# Shaping a nanobody against a CarD family transcriptional regulator

Target sequence: MYNVGDIVIYTLYGICTIQEETMRVFNGADAKYFVLVPLSDAKTRITIPAENPIILSRLHTLMNQDEAKDIIERIPFLENMWIDNDNQRKRDFSDIVKSGDREKILQMMKSIYTHASTLKNKGRKLHVSDEQCMRDGEKLILDELSYVLGKDRLLLAEEIKLKFNIDKD

Starting nanobody sequence: EVQLVESGGGVVQPGGSLRLSCVASRIILSLNIVAWYRQTPGNQRDWLATITPAGIPIYADSVKGRFTVSRDNAKNTVYLQMNSLRPEDTALYYCRDAQRQYWGQGTLVTVSS

Predicted starting complex, target first:
């Protein structure tokens, strides 16, 4: 359950505060809404329906330090989720980024990283949509981990990349 | 049982300063997101400030520049330094562990001329 003042992560908007709880008329009835303000842009206001279960499933509180350290240590154990069909992969990766599920986002990122290494050996490049999903995932993960762990973003990015290369047999 | 205990409230003149403390039992505050709120009678609690586990502060616009949130991990304590106090800052002040939804009992701050 969320309260005004909570620090949340909402899709690609990243880390936000819940600044207001308000009532708006929707389809002739009063409905409850949250107003989110991104930390990166105090001028942006995002109004979301507070009782819509699909929207709420994309809203997450920040991890604590133990949770953040644990998810990093689990990276070597994440299984490859690469899908060869380009259209299906684009939809699935977009859904993963929107979900805010950190483990799935990291799994997606690891899969893209591994595939990119294979393509580089053949002189080929990732599809633009895969590069975008990688950048979106990196931003979401590094923003949160930086706020929780207080580590430099470049050092965090390097630590995660090293763990992508560890193959746990 | 987890308990959060606020202290440091009192009576102060306008323009004065107070430092509030929030001490926890049975949890480590530095692992969690901790926030300060205040409440006047008949009104909802107003959010004031939040501190992340990394020690990064986030402030409501109404108190930015006047209030500072910080912590001392060795004492398992989160502080709210309140400067340039005004009569409208008179309220019951609460700390909250936002990760676990724990609230303290509050400490009263009165700003009167």
């Amino acid at each position: 359950m969320y309260n005004v003042g909570d620090i949340v992560i909402y899709t690609l908007y990243g880390i936000c505060t819940i600044q207001e709880e308000t009532m708006r008329v929707f389809n002739g009835a009063d409905a409850k809404y949250f107003v989110l303000v991104p930390l990166s842009d105090a001028k942006t206001r995002i109004t979301i329906p507070a009782e819509n279960p699909i929207i709420l499933s994309r809203l997450h509180t920040l991890m604590n330090q133990d949770e953040a350290k644990d998810i990093i240590e689990r990276i070597p154990f994440l299984e490859n989720m690469w899908i060869d069909n380009d259209n299906q992969r684009k939809r699935d990766f977009s859904d993963i980024v929107k979900s805010g599920d950190r483990e799935k986002i990291l799994q997606m990122m690891k899969s893209i990283y591994t595939h990119a290494s294979t393509l580089k050996n053949k002189g080929r490049k990732l599809h633009v949509s895969d590069e975008q999903c990688m950048r979106d995932g990196e931003k979401l993960i590094l923003d949160e981990l930086s706020y929780v762990l207080g580590k430099d973003r470049l050092l965090l990015a390097e630590e995660i990349k090293l763990k992508f290369n560890i193959d746990k047999d | 049982e987890v308990q959060l205990v606020e202290s440091g409230g009192g009576v102060v003149q306008p323009g004065g300063s107070l430092r509030l403390s929030c001490v926890a039992s049975r949890i480590i505050l530095s692992l969690n997101i901790v926030a300060w709120y205040r409440q006047t009678p008949g009104n909802q609690r107003d959010w004031l400030a939040t501190i992340t586990p990394a020690g990064i502060p986030i402030y409501a616009d109404s108190v930015k520049g006047r209030f500072t949130v910080s912590r001392d991990n060795a004492k398992n304590t989160v502080y709210l330094q309140m400067n340039s106090l005004r009569p409208e800052d008179t309220a019951l002040y609460y700390c909250r562990d936002a990760q676990r939804q724990y609230w303290g009992q509050g400490t009263l701050v009165t700003v009167s001329s």

The target is a CarD family transcriptional regulator from Anaeroplasma, or possibly one domain of it. The site includes a strand region (Gly5, Asp6 and Ile7), a loop entering a helix (Leu62 to Asp66) and a helix end (Ser146 to Gly150). The binder's CDR1 faces the loop and helix, CDR2 covers the helix end, and CDR3 reaches both strand and loop. Residues are numbered sequentially along each chain, not by an antibody scheme.

All structures and binding effects here are computed, and would need experiments to confirm them. Each variant is made from the best design so far, the working design, and compared with it.

## CDR2 and the helix end

The interaction made by the A54Y variant is predicted to lose much of its strength against the starting design. The binder's Ala54 makes a backbone-to-backbone hydrogen bond with target Val148, whereas the tyrosine version cannot be placed reliably. Where main chains come this close, there is probably little room for an aromatic ring.

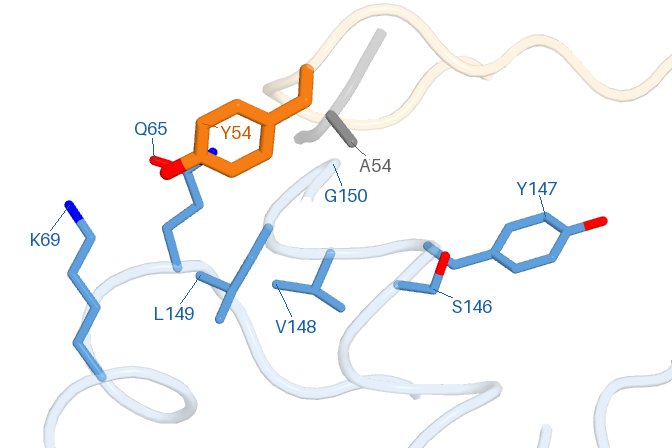
A54Y is laid onto the earlier pose near target Gln65 and Ser146 to Gly150, with the old side chain gray, the new one orange and target residues blue. Throughout, dashed lines are the polar contacts of just the one model drawn; the text follows the consensus of the predictions, so the two can differ.

Note that T52K is expected to weaken the complex greatly. The binder's Thr52 rests against target Tyr147 and hydrogen-bonds to its backbone. With lysine, no dependable binding arrangement emerges, perhaps because a long, charged chain cannot stand in for a compact hydroxyl-bearing one.

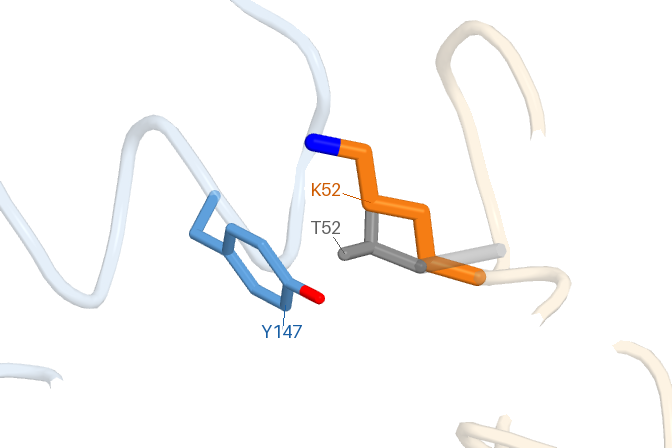
T52K is shown beside target Tyr147.

Bearing the A54G mutation, the binder is predicted to bind more strongly. Its Gly54 keeps the backbone hydrogen bond with target Val148 and also bonds to the backbone of target Tyr147. Glycine's small size and flexibility may let the loop settle closer to the helix end. A54G enters the working design.

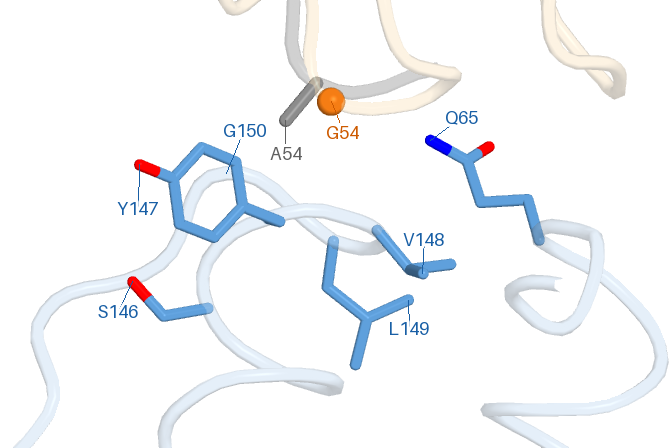
A54G is shown with target Tyr147, Val148 and their neighbors.

The thing to know about P53S is that it sharply weakens the modelled interaction. The binder's Pro53 lies against target Val148, and its backbone hydrogen-bonds to target Gln65. Serine leaves the binding mode uncertain. Proline's ring probably supplies both a nonpolar surface and a restraint on the loop.

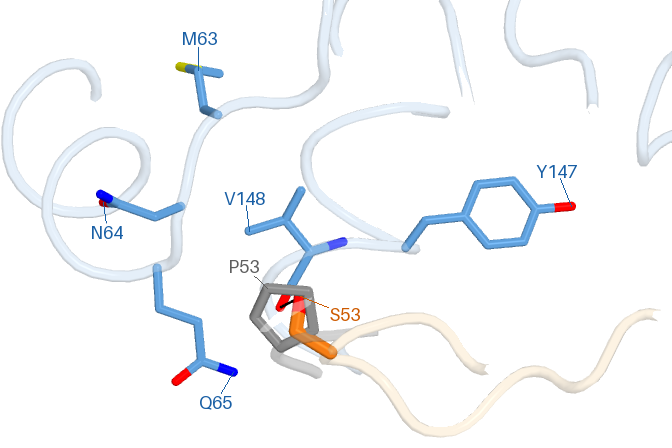
P53S is shown among target Gln65, Tyr147 and Val148.

## CDR3 and the strand

In comparison to the working design, the binder carrying A98Q shows a large gain in predicted affinity. Its Ala98 has no lasting target contact, but glutamine reaches target Asp6 and hydrogen-bonds to target Thr61 and the Ile7 backbone. The longer amide side chain seems to engage polar groups beyond alanine's reach.

Elsewhere, binder Ile33 and Trp47 gain packing contacts, while binder Leu31 loses its backbone bond with target Gln65 and its contact with target Asp66. A98Q is carried forward.

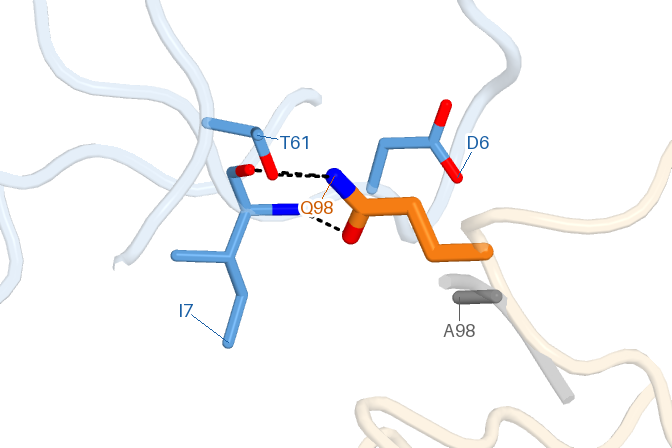
A98Q is shown with target Asp6, Ile7 and Thr61.

## CDR1 and CDR2 between target Gln65 and Tyr147

The interaction made by the T52S variant loses predicted strength against the working design. Serine still touches target Tyr147 but lacks threonine's hydrogen bond to that residue's backbone. Other contacts lapse too, including binder Ile33 with target Ile7. Threonine's methyl group may help orient the hydroxyl in this setting.

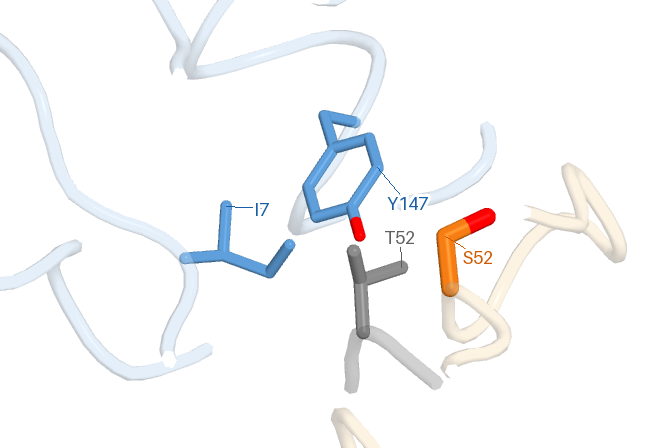
T52S is shown near target Ile7 and Tyr147.

Together, N32D and T52S are expected to strengthen the complex. The binder's Asn32 only grazes target Asn64, whereas aspartate sits against it and hydrogen-bonds to both the backbone and side chain of target Gln65. Binder Ser52 again lacks the bond to target Tyr147, and the backbone of binder Leu31 now bonds to target Gln65.

Since T52S alone is unfavorable, the gain appears to come from N32D. A carboxylate often suits the start of a helix, where backbone NH groups are exposed. Both mutations join the working design.

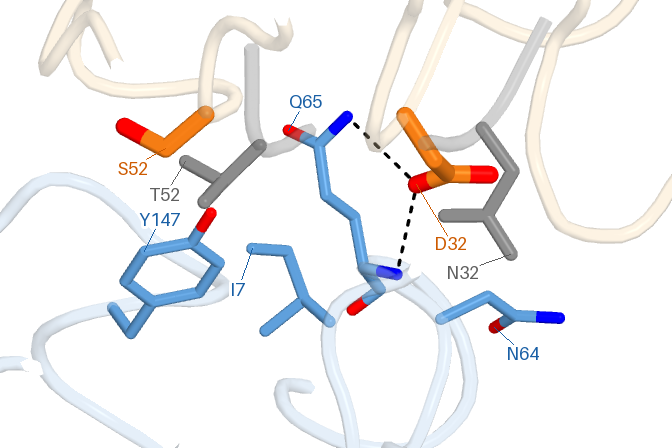
N32D and T52S are shown with target Ile7, Asn64, Gln65 and Tyr147.

Bearing I33F and G54A, the binder is predicted to bind far less strongly. Its Phe33 keeps isoleucine's contacts with target Ile7 and Tyr147 and adds target Leu62. Its Ala54 meets target Leu149, where glycine only skims target Tyr147 and Gly150. However, binder Leu31 and Asp32 lose their hydrogen bonds to target Gln65. Added bulk may displace CDR1, though the effects of the two mutations cannot be separated.

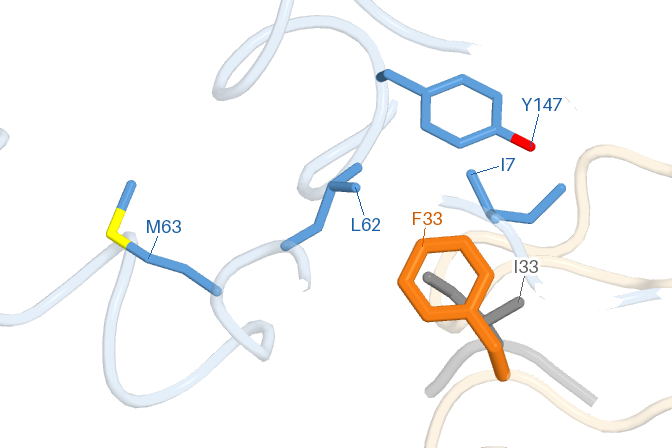
I33F is shown among target Ile7, Leu62, Met63 and Tyr147.

The thing to know about D32M is that it greatly weakens the computed interaction. Aspartate's contacts with target Asn64 and Gln65 disappear, and methionine merely brushes target Tyr147. The binder shifts, finding some new contacts but losing others, including the bond from its Tyr37 to the backbone of target Val4. This suggests that a short polar residue here helps hold the binder in register.

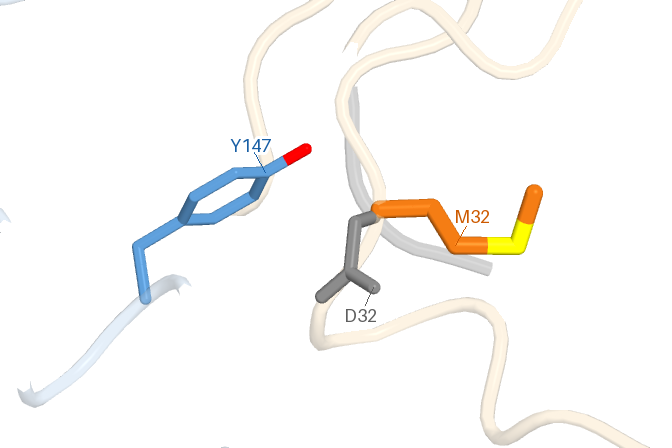
D32M is shown near target Tyr147, with the old binder laid onto the new pose.

## CDR1 and the other loops across the site

In comparison to the working design, the binder carrying L29I and Q98F shows a large loss of predicted affinity. Its Leu29 has no persistent target contact, while its Gln98 lies against target Asp6 and Ile7 and bonds to the latter's backbone. The variant has no reliable placement. Phenylalanine cannot make that side-chain hydrogen bond, a plausible cause, but L29I may also contribute.

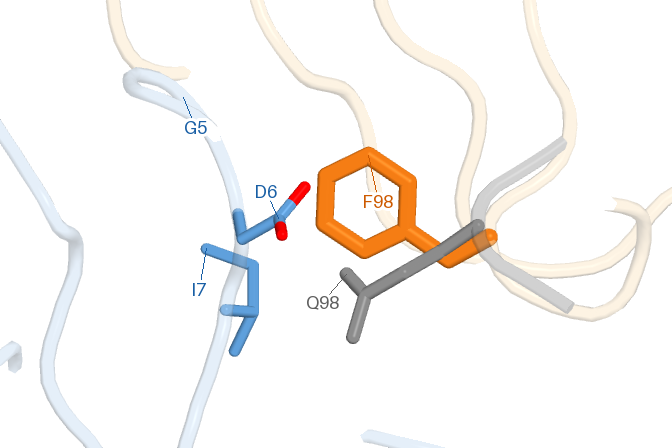
Q98F is laid onto the earlier pose beside target Gly5, Asp6 and Ile7.

The modelled interaction of the variant with S30F and P53V is far weaker than that of the working design. The binder's Ser30 lightly touches target Gln65, and phenylalanine finds no steady partner. Its Val53 contacts target Gln65 and Val148 just as proline does. These contacts do not explain so large a loss.

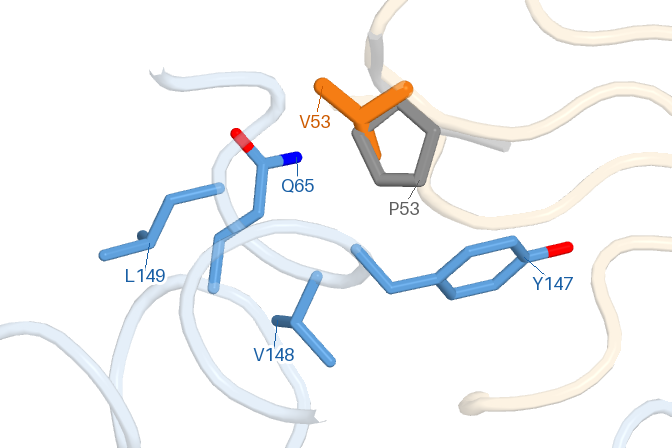
P53V is shown with target Gln65, Tyr147, Val148 and Leu149.

Note that L31S is expected to leave the strength of the complex about unchanged. The binder's residue 31 bonds to target Gln65 through its backbone either way, which may be why the side chain matters little. Binder Asp32 switches its hydrogen bonding from target Gln65 to Asn64, binder Ile33 trades target Ile7 for Leu62, and binder Ser52 gains a bond to the backbone of target Tyr147. The working design stays as it is.

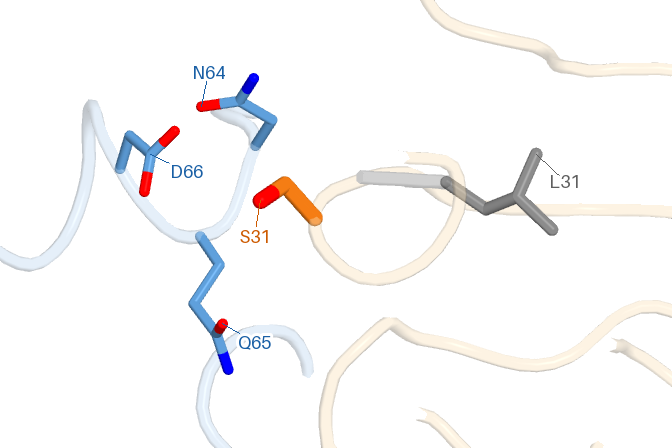
L31S is shown near target Asn64, Gln65 and Asp66, with the old binder laid onto the new pose.

Bearing L31S and Q99N, the binder is predicted to bind more strongly. Its Ser31 bonds backbone to backbone with target Gln65, and the rearrangements seen with L31S alone recur. Its Asn99, like glutamine, bonds to the backbone of target Leu62 and rests against target Asn64.

Because L31S alone is neutral, Q99N appears to make the difference, although the contacts do not show why. A shorter side chain may give up less freedom on binding. Both mutations are carried forward.

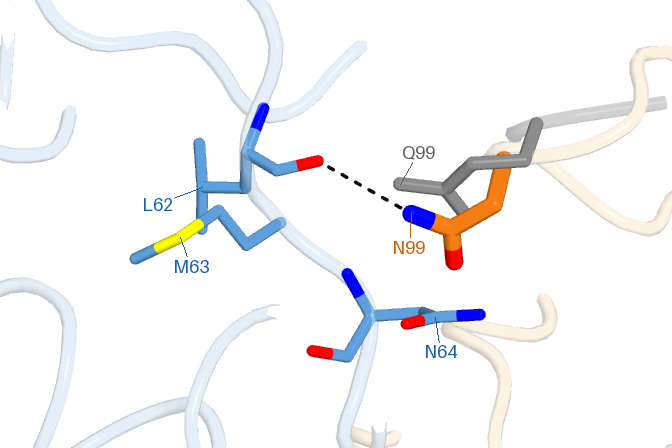
Q99N is shown beside target Leu62, Met63 and Asn64.

The thing to know about S30H with I51Y is that the pair weakens the predicted interaction. The binder's His30, like serine, only grazes target Gln65. Its Tyr51 loses isoleucine's faint contact with target Tyr147, and its Ile56 parts from target Gly150. The larger side chains add no contact and may disturb the loops, though neither is tested alone.

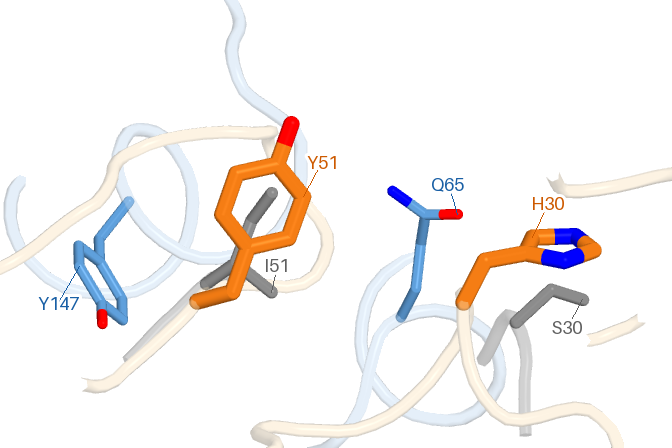
S30H and I51Y are shown with target Gln65 and Tyr147.

In comparison to the working design, the binder carrying I33F and I56V shows a steep loss of computed affinity. Its Ile33 touches target Leu62, while phenylalanine also reaches target Ile7, Tyr147 and Val148. Its Val56 keeps target Tyr147 but loses Gly150, and its Gln98 no longer nestles against target Ile7. Both variants containing I33F fare badly, which hints at crowding, but each carries another mutation.

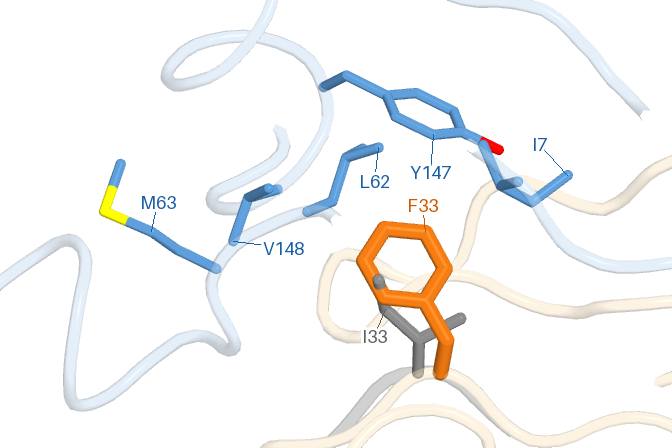
I33F is shown among target Ile7, Leu62, Tyr147 and Val148.

The interaction made by the variant with I58P and N99V is predicted to lose much of its strength. The binder's Ile58 fits against target Ile7, Leu39 and Tyr147, and its Asn99 bonds to the backbone of target Leu62. With both replaced, no trustworthy complex emerges. Proline may distort the backbone and valine has no amide for hydrogen bonding, so either could be responsible.

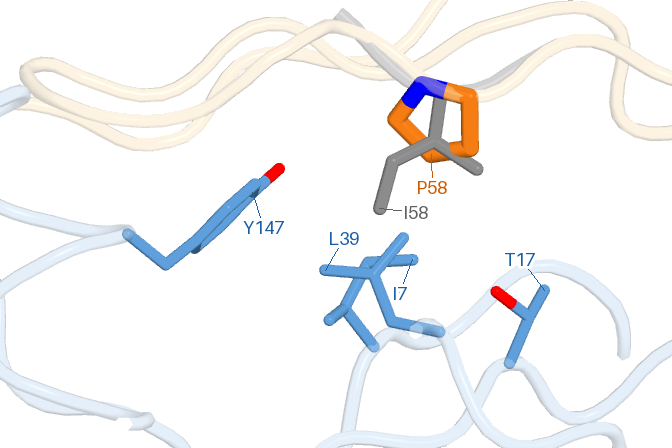
I58P is laid onto the earlier pose near target Ile7, Thr17, Leu39 and Tyr147.

## The whole interface

The best design carries L31S, N32D, T52S, A54G, A98Q and Q99N. It is predicted to bind far better than the starting nanobody, and its interface is modelled with confidence.

Final sequence: EVQLVESGGGVVQPGGSLRLSCVASRIILSSDIVAWYRQTPGNQRDWLATISPGGIPIYADSVKGRFTVSRDNAKNTVYLQMNSLRPEDTALYYCRDQNRQYWGQGTLVTVSS

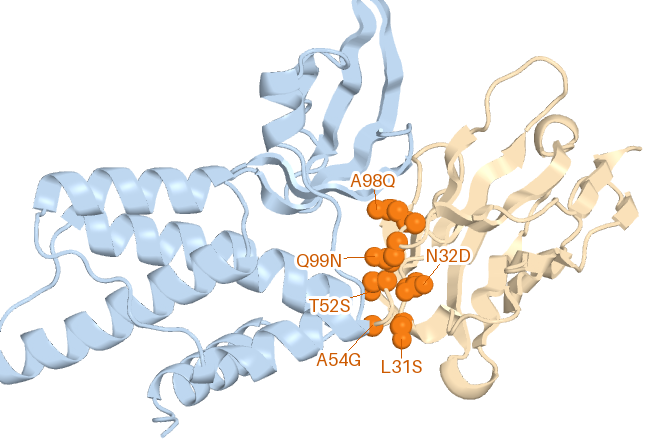
The final complex is shown with the target pale blue, the binder pale orange and the mutated side chains as orange spheres.

At the target's helix end, the predictions favor a compact CDR2, with proline at binder position 53, glycine at 54 and a small hydroxyl residue at 52. Threonine does better there in the direct comparison, although serine is the one retained. Isoleucines at binder positions 33, 56 and 58 cover the nonpolar surface of target Ile7, Leu39, Leu62 and Tyr147.

Along the target's strand and loop, the predictions favor polar side chains of suitable length: glutamine at binder position 98, asparagine at 99 and aspartate at 32. The binder also retains the salt bridge from its Arg96 to target Asp6 and the bond from its Tyr37 to the backbone of target Val4, though neither position is varied.

The predictions argue against bulk at binder positions 52 and 54, replacing the proline at 53, and a long nonpolar chain at 32. Less certainly, since these mutations come in pairs, they disfavor aromatic rings at 30, 33, 51 and 98. Overall, they favor a close fit and hydrogen bonds to the target's exposed backbone over added hydrophobic bulk.